The target is a LysR family transcriptional regulator from an unclassified Pseudomonas.

Target sequence: MDRLTSMLTFVKTVELESFIAAAAPLGCTPQAVAKLVRELEAHLGNCLLERTTRSQRLTPAGRAFLPHAKSILEQVQLTEALVDKYRQESIGDEISYQCKR

Starting binder sequence: SEDLEALTDLLYILRGPGLSKELFIEFIESTLSDIDDEQIRDFLRSAADEVRRAGDSSPRGLNRVIAALAREFAETSSPDIAAILRDYAADYQ

Here is the predicted structure of the unmutated complex.
């Protein structure tokens, strides 16, 4: 599905140690969080989390993947922020509303 | 398998604090819509029904109801499913 969303979901789940806790900042349900992590794992062909009904832990693959996922997400944020620098220069004093999204 | 992982993730989520009866049912039914395995589907349908009928709507009370059902289903489920159900039920006497 959307790989950037799945990576962000994985990173938030690890940082907050809970599907429920990750759901709030992501604006979705805990099951959607869990499903997105499972979809990412299915795509990679490897589990990032080792889980029981009681606990979740990073696998060796998850530990290796995590810093790279964080780096990719940081580059996305920097790239998006870069585009914002050119809004004022492109339109002078007026804000263009046609390319808003 | 994906169904075994989905069941495990659901039971982990249901341990969370402060969940209402409505959220228990919503989470169970949302997971059920993604499950193909008939034994897991049967368990989840029964779990939603038991939660609906539960007199004690506290999270602990609802997990206890589901755990009793999980112990019952584990007796006739495949080994992989039974292991998950028994692991969950162990904390809810």
């Amino acid at each position: 599905m959307d790989r950037l969303t799945s990576m962000l979901t994985f990173v938030k789940t690890v940082e907050l140690e809970s599907f429920i806790a990750a759901a709030a900042p992501l604006g979705c349900t805990p099951q959607a969080v869990a499903k997105l992590v499972r979809e990412l794992e299915a795509h990679l062909g490897n589990c990032l989390l080792e889980r029981t009904t009681r606990s979740q832990r990073l696998t060796p693959a998850g530990r290796a993947f995590l810093p790279h996922a964080k780096s990719i997400l940081e580059q996305v944020q920097l790239t998006e922020a870069l585009v914002d620098k050119y809004r004022q220069e492109s339109i002078g004093d007026e804000i263009s509303y046609q390319c808003k999204r | 398998s994906e169904d075994l992982e989905a069941l495990t993730d659901l039971l982990y989520i249901l341990r969370g604090p402060g969940l209402s009866k409505e959220l228990f049912i919503e989470f169970i039914e949302s997971t059920l819509s993604d499950i193909d395995d008939e034994q897991i589907r049967d368990f989840l349908r029964s779990a939603a029904d038991e939660v609906r009928r539960a007199g004690d709507s506290s999270p602990r009370g609802l997990n206890r109801v589901i755990a009793a059902l999980a112990r019952e289903f584990a007796e006739t489920s495949s080994p992989d499913i039974a292991a998950i159900l028994r692991d969950y039920a162990a904390d809810y006497q």

All structures and outcomes here are computational predictions, not experimental measurements.

## Mutant 1

Binder edits Phe27 to Leu in helix 2, with Ile84 to Gly and Asp87 to Leu in helix 5, rank far worse than the starting design. Phe27 rests against target Pro30 and Gln31, which leucine only grazes, and Gly84 loses a marginal contact with target Thr53. Leu87 meets target Thr52 but gives up hydrogen bonds to target Thr53 and Arg54 and a salt bridge to the latter, plausibly a costly exchange. The starting sequence remains the working design.

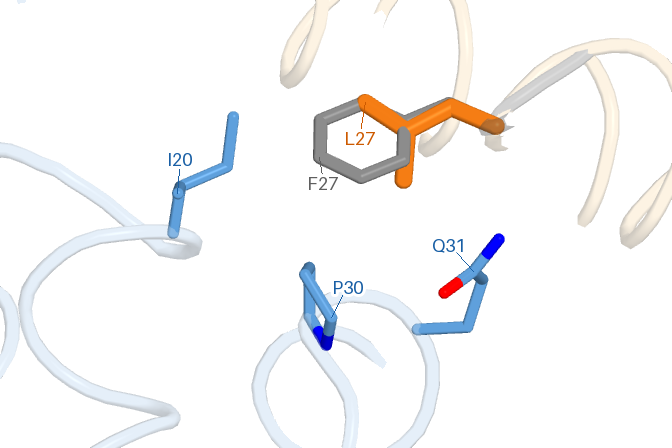
Phe27 to Leu near target Ile20, Pro30 and Gln31, with the old binder laid onto the new pose, the old side chain gray, the new one orange and target residues blue. Each close-up shows one of several predicted models, with close polar atoms joined by dashes; the discussion ignores those that don't recur across predictions.

## Mutant 2

With Leu11 to Pro in helix 1 and Gly16 to Ala in the following loop, the modelled interaction gets much weaker. Leu11 normally contacts target Thr53, and Gly16 brushes target Ile20. The mutant cannot be placed reliably, perhaps because proline, lacking a backbone amide hydrogen, disrupts the helix.

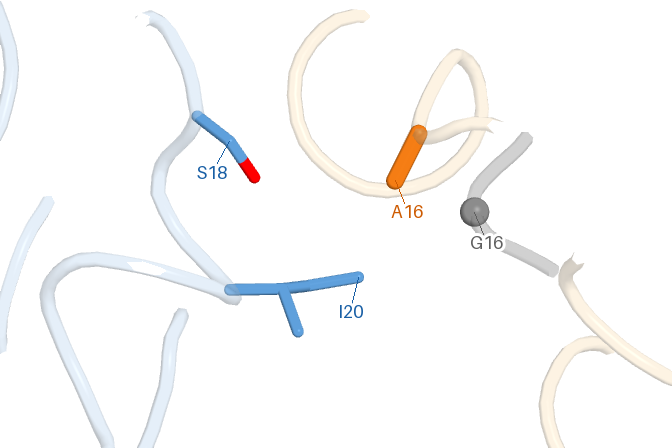
Gly16 to Ala beside target Ser18 and Ile20.

## Mutant 3

Pairing Asp9 to Ala in helix 1 with Tyr88 to Gln in helix 5 is computed to be highly unfavorable. Asp9 forms salt bridges with target Arg38 and Arg51, while Tyr88 lies against target Thr53. No dependable pose emerges, but alanine cannot pair with either arginine, a likely cost.

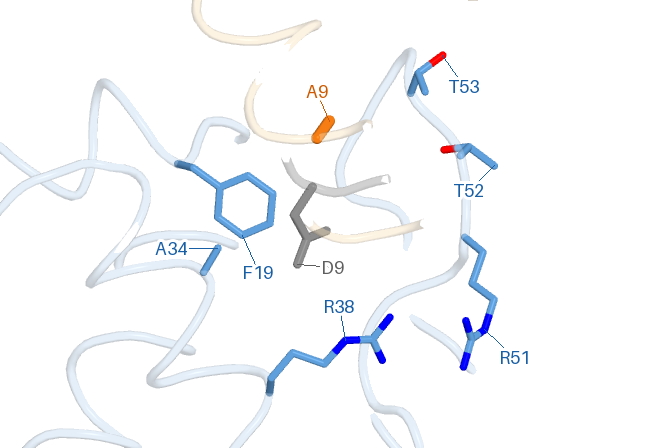
Asp9 to Ala among target Phe19, Ala34, Arg38 and Arg51.

## Mutant 4

The mutant carrying Asp9 to Glu, Arg15 to Gln and Asp91 to Asn ranks far worse, and its placement is uncertain. In the working design, Arg15 of helix 1 hydrogen bonds to the target Thr53 backbone, and Asp91 of helix 5 pairs with target Arg54. Asparagine removes that acid, while Glu9 keeps its charge but may be too long for the site.

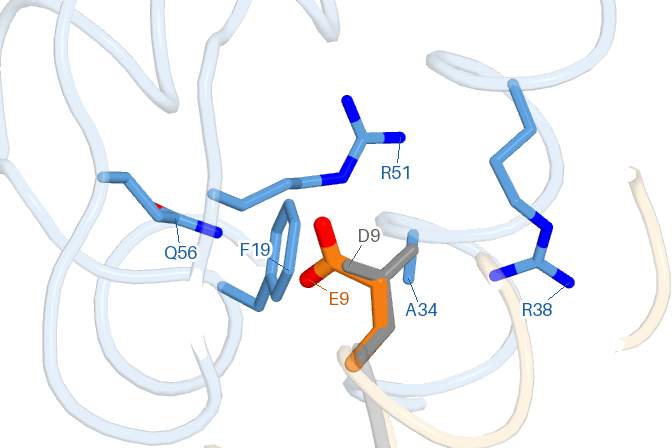
Asp9 to Glu, superimposed on the earlier pose, with target Phe19, Arg38 and Arg51.

## Mutant 5

Ala6 to Lys in helix 1, together with Asp87 to Ala, greatly weakens the modelled interaction. Lys6 loses a faint contact with target Arg38, whose like charge may repel it. Ala87 only skims target Thr53, without the aspartate's polar bonds to that loop, and binder Phe27 no longer packs against target Gln31.

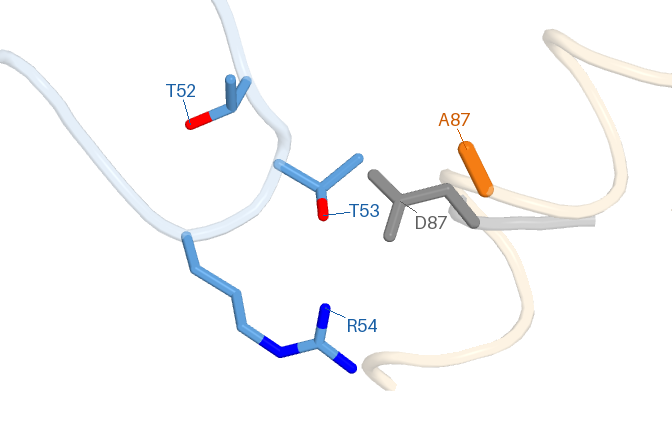
Asp87 to Ala beside target Thr52, Thr53 and Arg54.

## Mutant 6

Three helix 1 edits, Asp9 to Met, Tyr12 to Phe and Arg15 to His, together rank far worse. Tyr12 lies along target Phe19 and Thr53 through Gln56 and hydrogen bonds to the target Glu17 backbone. The edits remove its hydroxyl, the charge of Asp9 and the reach of Arg15. Any of these could matter, and there is no trustworthy pose to inspect.

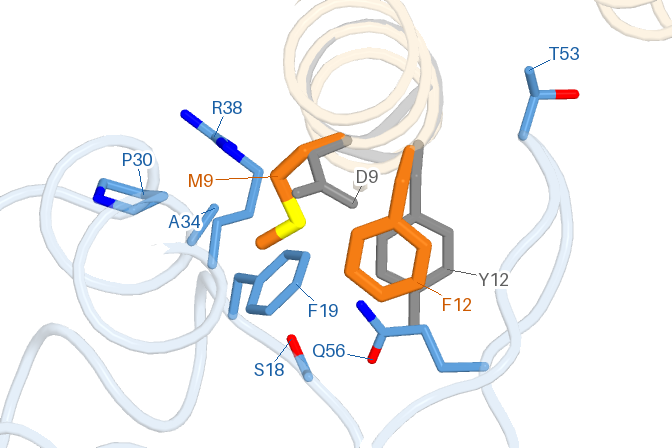
Tyr12 to Phe and Asp9 to Met, overlaid on the earlier pose, near target Phe19, Arg38, Thr53 and Gln56.

## Mutant 7

Combining Asp9 to Met with Asp87 to Leu is computed to be strongly unfavorable. Hydrophobic side chains replace the acids that pair with target Arg38, Arg51 and Arg54. Leaving these arginines with fewer partners may explain why the binding mode is unresolved.

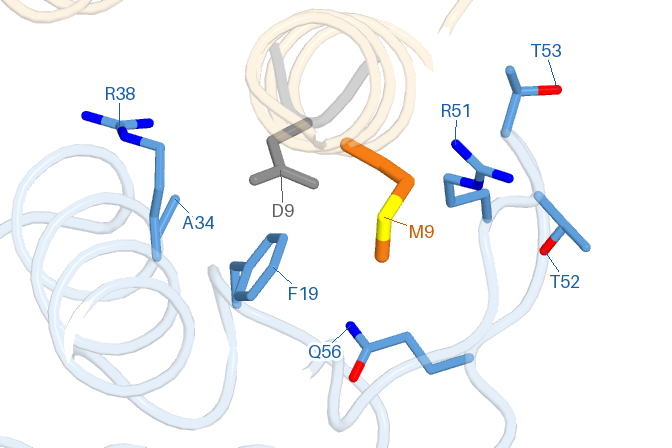
Asp9 to Met among target Phe19, Ala34, Arg38 and Arg51.

## Mutant 8

The modelled interaction gets far weaker with Ile13 to Leu, Ala90 to Pro and Asp91 to Thr. Ile13, in helix 1, normally nestles among target Phe19, Ile20, Pro30 and Gln31. With no reliable pose, explanations are tentative: leucine branches differently, proline may distort helix 5, and threonine cannot form a salt bridge with target Arg54.

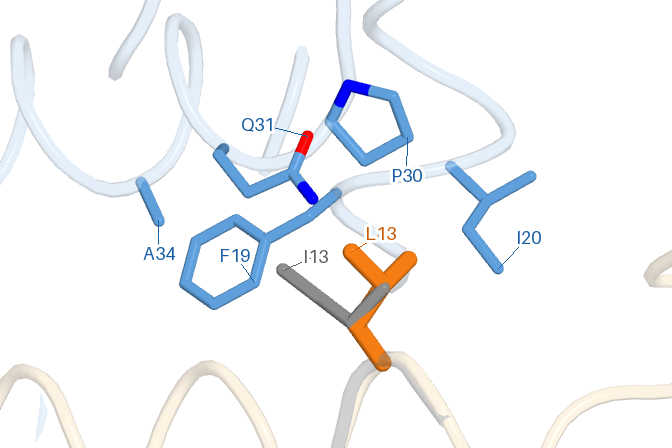
Ile13 to Leu, laid onto the earlier pose, with target Phe19, Ile20, Pro30 and Gln31.

## Mutant 9

Ala6 to Ser, Ile13 to Val and Asp91 to Glu give a mutant that ranks far worse. These conservative edits leave its position on the target uncertain. Valine may underfill the hydrophobic patch around target Phe19, and glutamate may misplace the charge facing target Arg54, but neither effect is isolated.

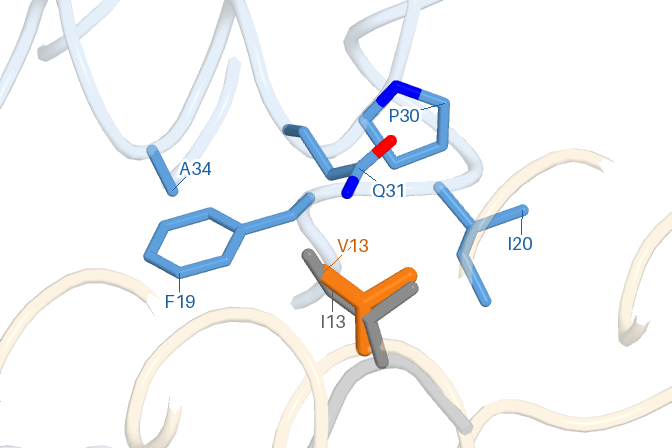
Ile13 to Val near target Phe19, Ile20, Pro30 and Gln31.

## Mutant 10

Glu5 to Asp in helix 1, with Phe27 to Ala and Ser33 to Asp in helix 2, ranks better. The edited residues' contacts do not explain this: Asp5 approaches the like charge of target Glu41, Ala27 gives up packing on target Pro30 and Gln31, and Asp33 has no stable partner.

The gain may come from helix 1 settling differently. Binder Ala6, Thr8 and Tyr12 pick up target Arg38, Arg51 and Ser18, respectively, although binder Ile13 loses target Ile20. All three edits enter the working design.

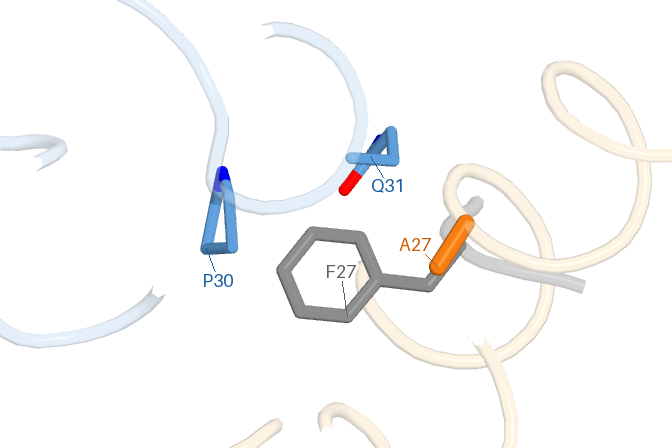
Phe27 to Ala beside target Pro30 and Gln31.

## Mutant 11

Against the updated working design, Thr8 to Ile, Glu26 to Ser and Asp80 to Glu rank worse. Ile8 keeps target Arg51 and Thr52 but loses Thr53, suggesting that a small polar side chain suits this polar stretch better. Ser26 in helix 2 drops a light contact with target Gln31, and position 80 in helix 5 makes no lasting contact either way.

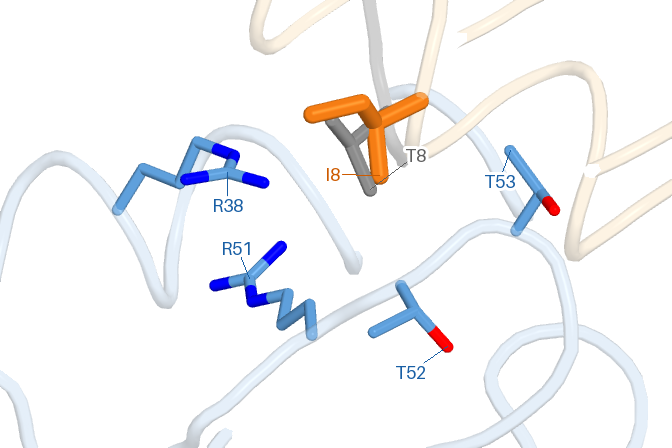
Thr8 to Ile with target Arg38, Arg51, Thr52 and Thr53.

## Mutant 12

Glu2 to Asp plus Asp87 to Asn is computed to be very unfavorable. Asp2 loses glancing contacts with target Arg38 and Ala42. Asn87 hydrogen bonds to the target Thr52 backbone instead of engaging Thr53 and Arg54, the binder shifts, and its Thr8 leaves target Thr52 and Thr53. Since asparagine resembles aspartate in size, the charge at position 87 probably matters.

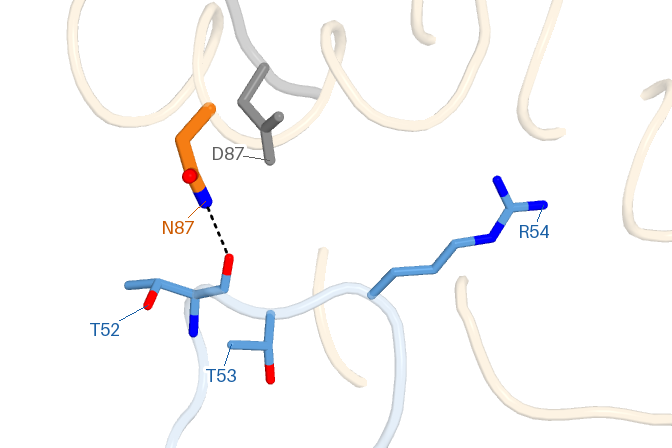
Asp87 to Asn beside target Thr52, Thr53 and Arg54.

## Mutant 13

With Ala90 to Glu and Asp91 to Ser in helix 5, the modelled interaction gets weaker. The salt bridge to target Arg54 moves from position 91 to 90, while binder Thr8 and Asp9 lose packing against target Arg51 and Phe19, respectively. The acid's exact location thus appears to count.

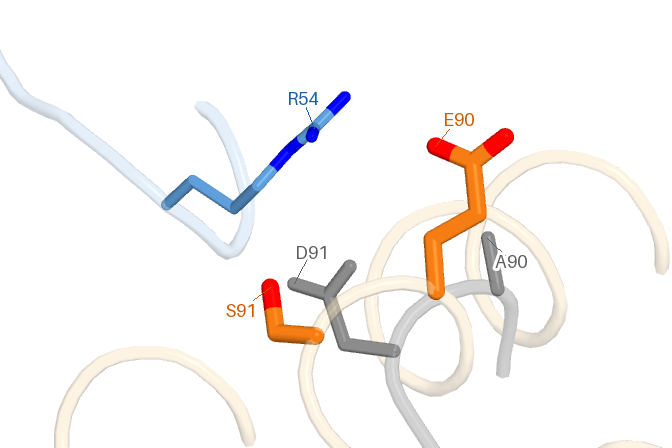
Ala90 to Glu and Asp91 to Ser next to target Arg54.

## Mutant 14

The pair Tyr12 to Ser and Ser30 to Gln is computed to be favorable. Ser12 gives up the ring's broad packing but keeps target Thr53 and hydrogen bonds to target Gln56. In helix 2, the longer Gln30 retains a hydrogen bond to target Gln31 and now also rests against it.

Binder Ile13 regains target Ile20, and binder Asp5 reaches target Arg51. A better polar fit at either edited site could be responsible, and both edits join the working design.

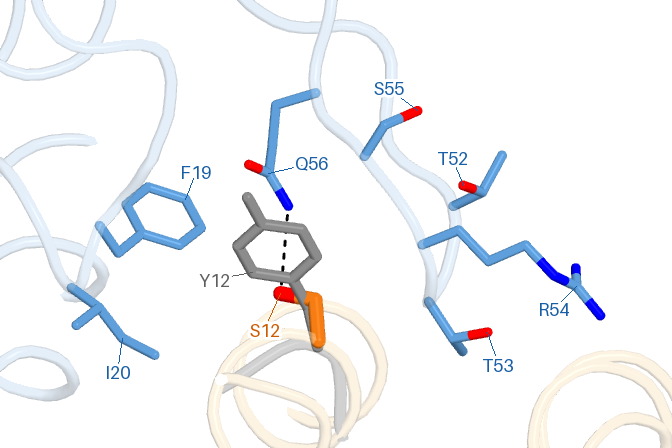
Tyr12 to Ser near target Phe19, Thr53 and Gln56.

## Mutant 15

Leu11 to Glu with Ala90 to Ile ranks far worse than this working design. Glu11 loses leucine's packing against target Thr53, Ile90 loses a marginal contact with target Arg54, and the binder moves. A charged side chain may be a poor substitute for the nonpolar surface at position 11.

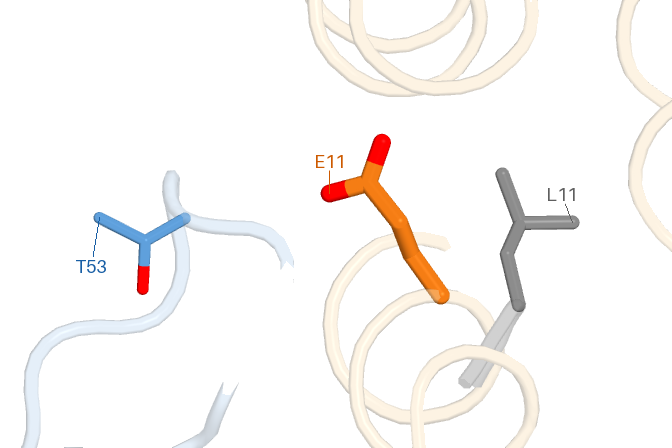
Leu11 to Glu with target Thr53.

## Mutant 16

After Arg15 to Trp and Gln30 to Asn, the modelled interaction is much weaker. Trp15 still touches target Arg54 and removes a like-charge pairing, but loses both packing and the backbone hydrogen bond at target Thr53. The shorter Asn30 no longer hydrogen bonds to target Gln31. These losses seem to outweigh gains such as a backbone hydrogen bond between binder Ser12 and target Thr53.

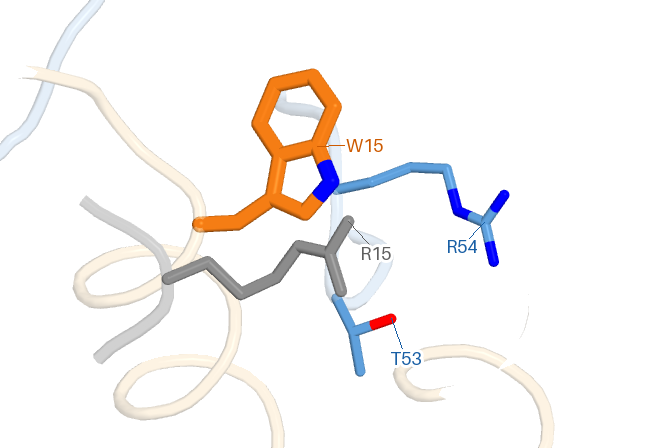
Arg15 to Trp beside target Thr53 and Arg54.

## Mutant 17

Together, Glu26 to Leu, Asp87 to Gly and Ala90 to Ile are computed to be highly unfavorable, with no credible pose. Glu26 and Ala90 only skirt the target, so suspicion falls on Gly87, which removes the acid that pairs with target Arg54 and may loosen helix 5.

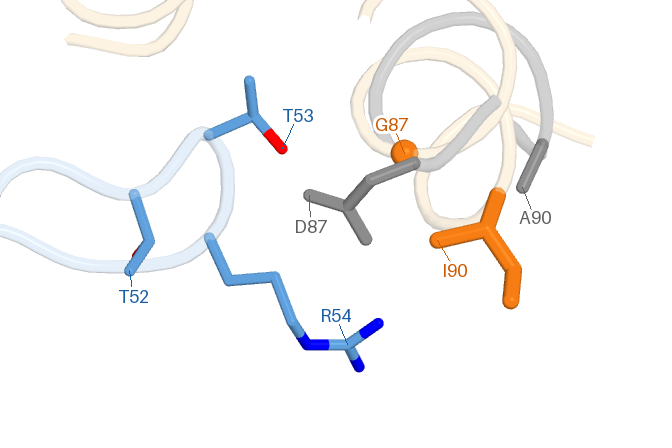
Asp87 to Gly and Ala90 to Ile near target Thr52, Thr53 and Arg54.

## Mutant 18

A mutant with Asp9 to Met, Ser12 to Asn and Glu26 to Asp ranks far worse, and its binding mode is undetermined. Methionine cannot form the salt bridges to target Arg38 and Arg51, and asparagine may disturb the hydrogen bond to target Gln56. Shortening the peripheral Glu26 seems less likely to matter.

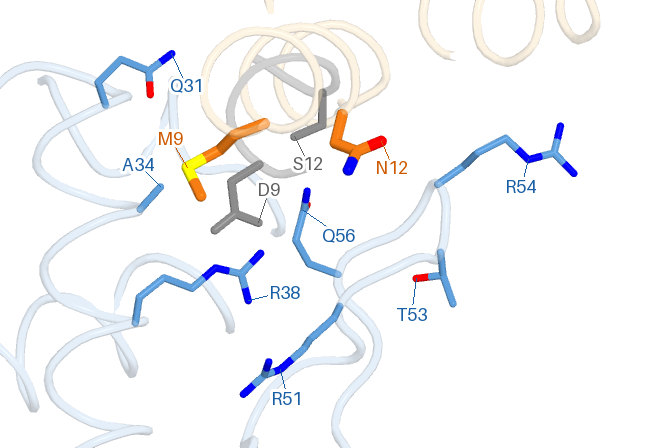
Asp9 to Met and Ser12 to Asn with target Arg38, Arg51, Thr53 and Gln56.

## Final design and target preferences

The best design is mutant 14, which carries Glu5 to Asp, Tyr12 to Ser, Phe27 to Ala, Ser30 to Gln and Ser33 to Asp. It ranks far better than the start, and its interface is predicted with confidence.

Final binder sequence: SEDLDALTDLLSILRGPGLSKELFIEAIEQTLDDIDDEQIRDFLRSAADEVRRAGDSSPRGLNRVIAALAREFAETSSPDIAAILRDYAADYQ

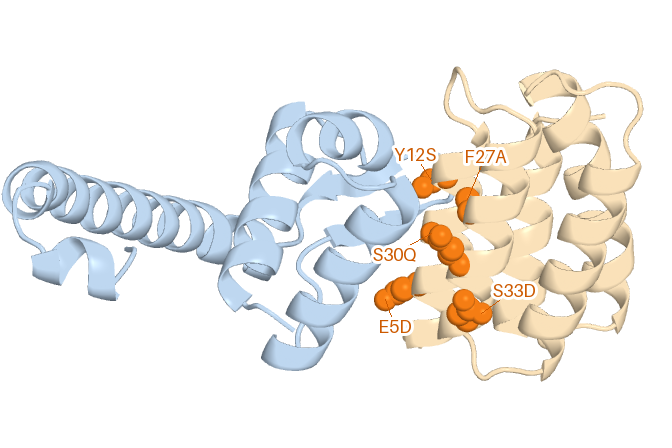
The final complex, with the target pale blue, the binder pale orange and side chains that differ from the start as orange spheres.

Because every mutant combines edits, preferences at single positions are inferred. The predictions favor well-placed binder acids facing the target's basic residues: Asp9 against Arg38 and Arg51, Asp87 and Asp91 against Arg54, and the unvaried Asp34 against Lys35 and Arg38.

They also favor binder Ile13 on the hydrophobic patch of target Phe19, Ile20 and Pro30, and binder Thr8, Leu11, Arg15 and Tyr88 around target Thr53. Hydrogen-bonding side chains of suitable length serve the target's glutamines, with binder Ser12 at Gln56 and binder Gln30 at Gln31. Aromatic rings at binder positions 12 and 27 appear dispensable.

The predictions argue against neutralizing or relocating the acids at binder positions 9, 87 and 91, reshaping Ile13, replacing Arg15, putting a charge at position 11, or introducing proline or glycine into the contacting helices.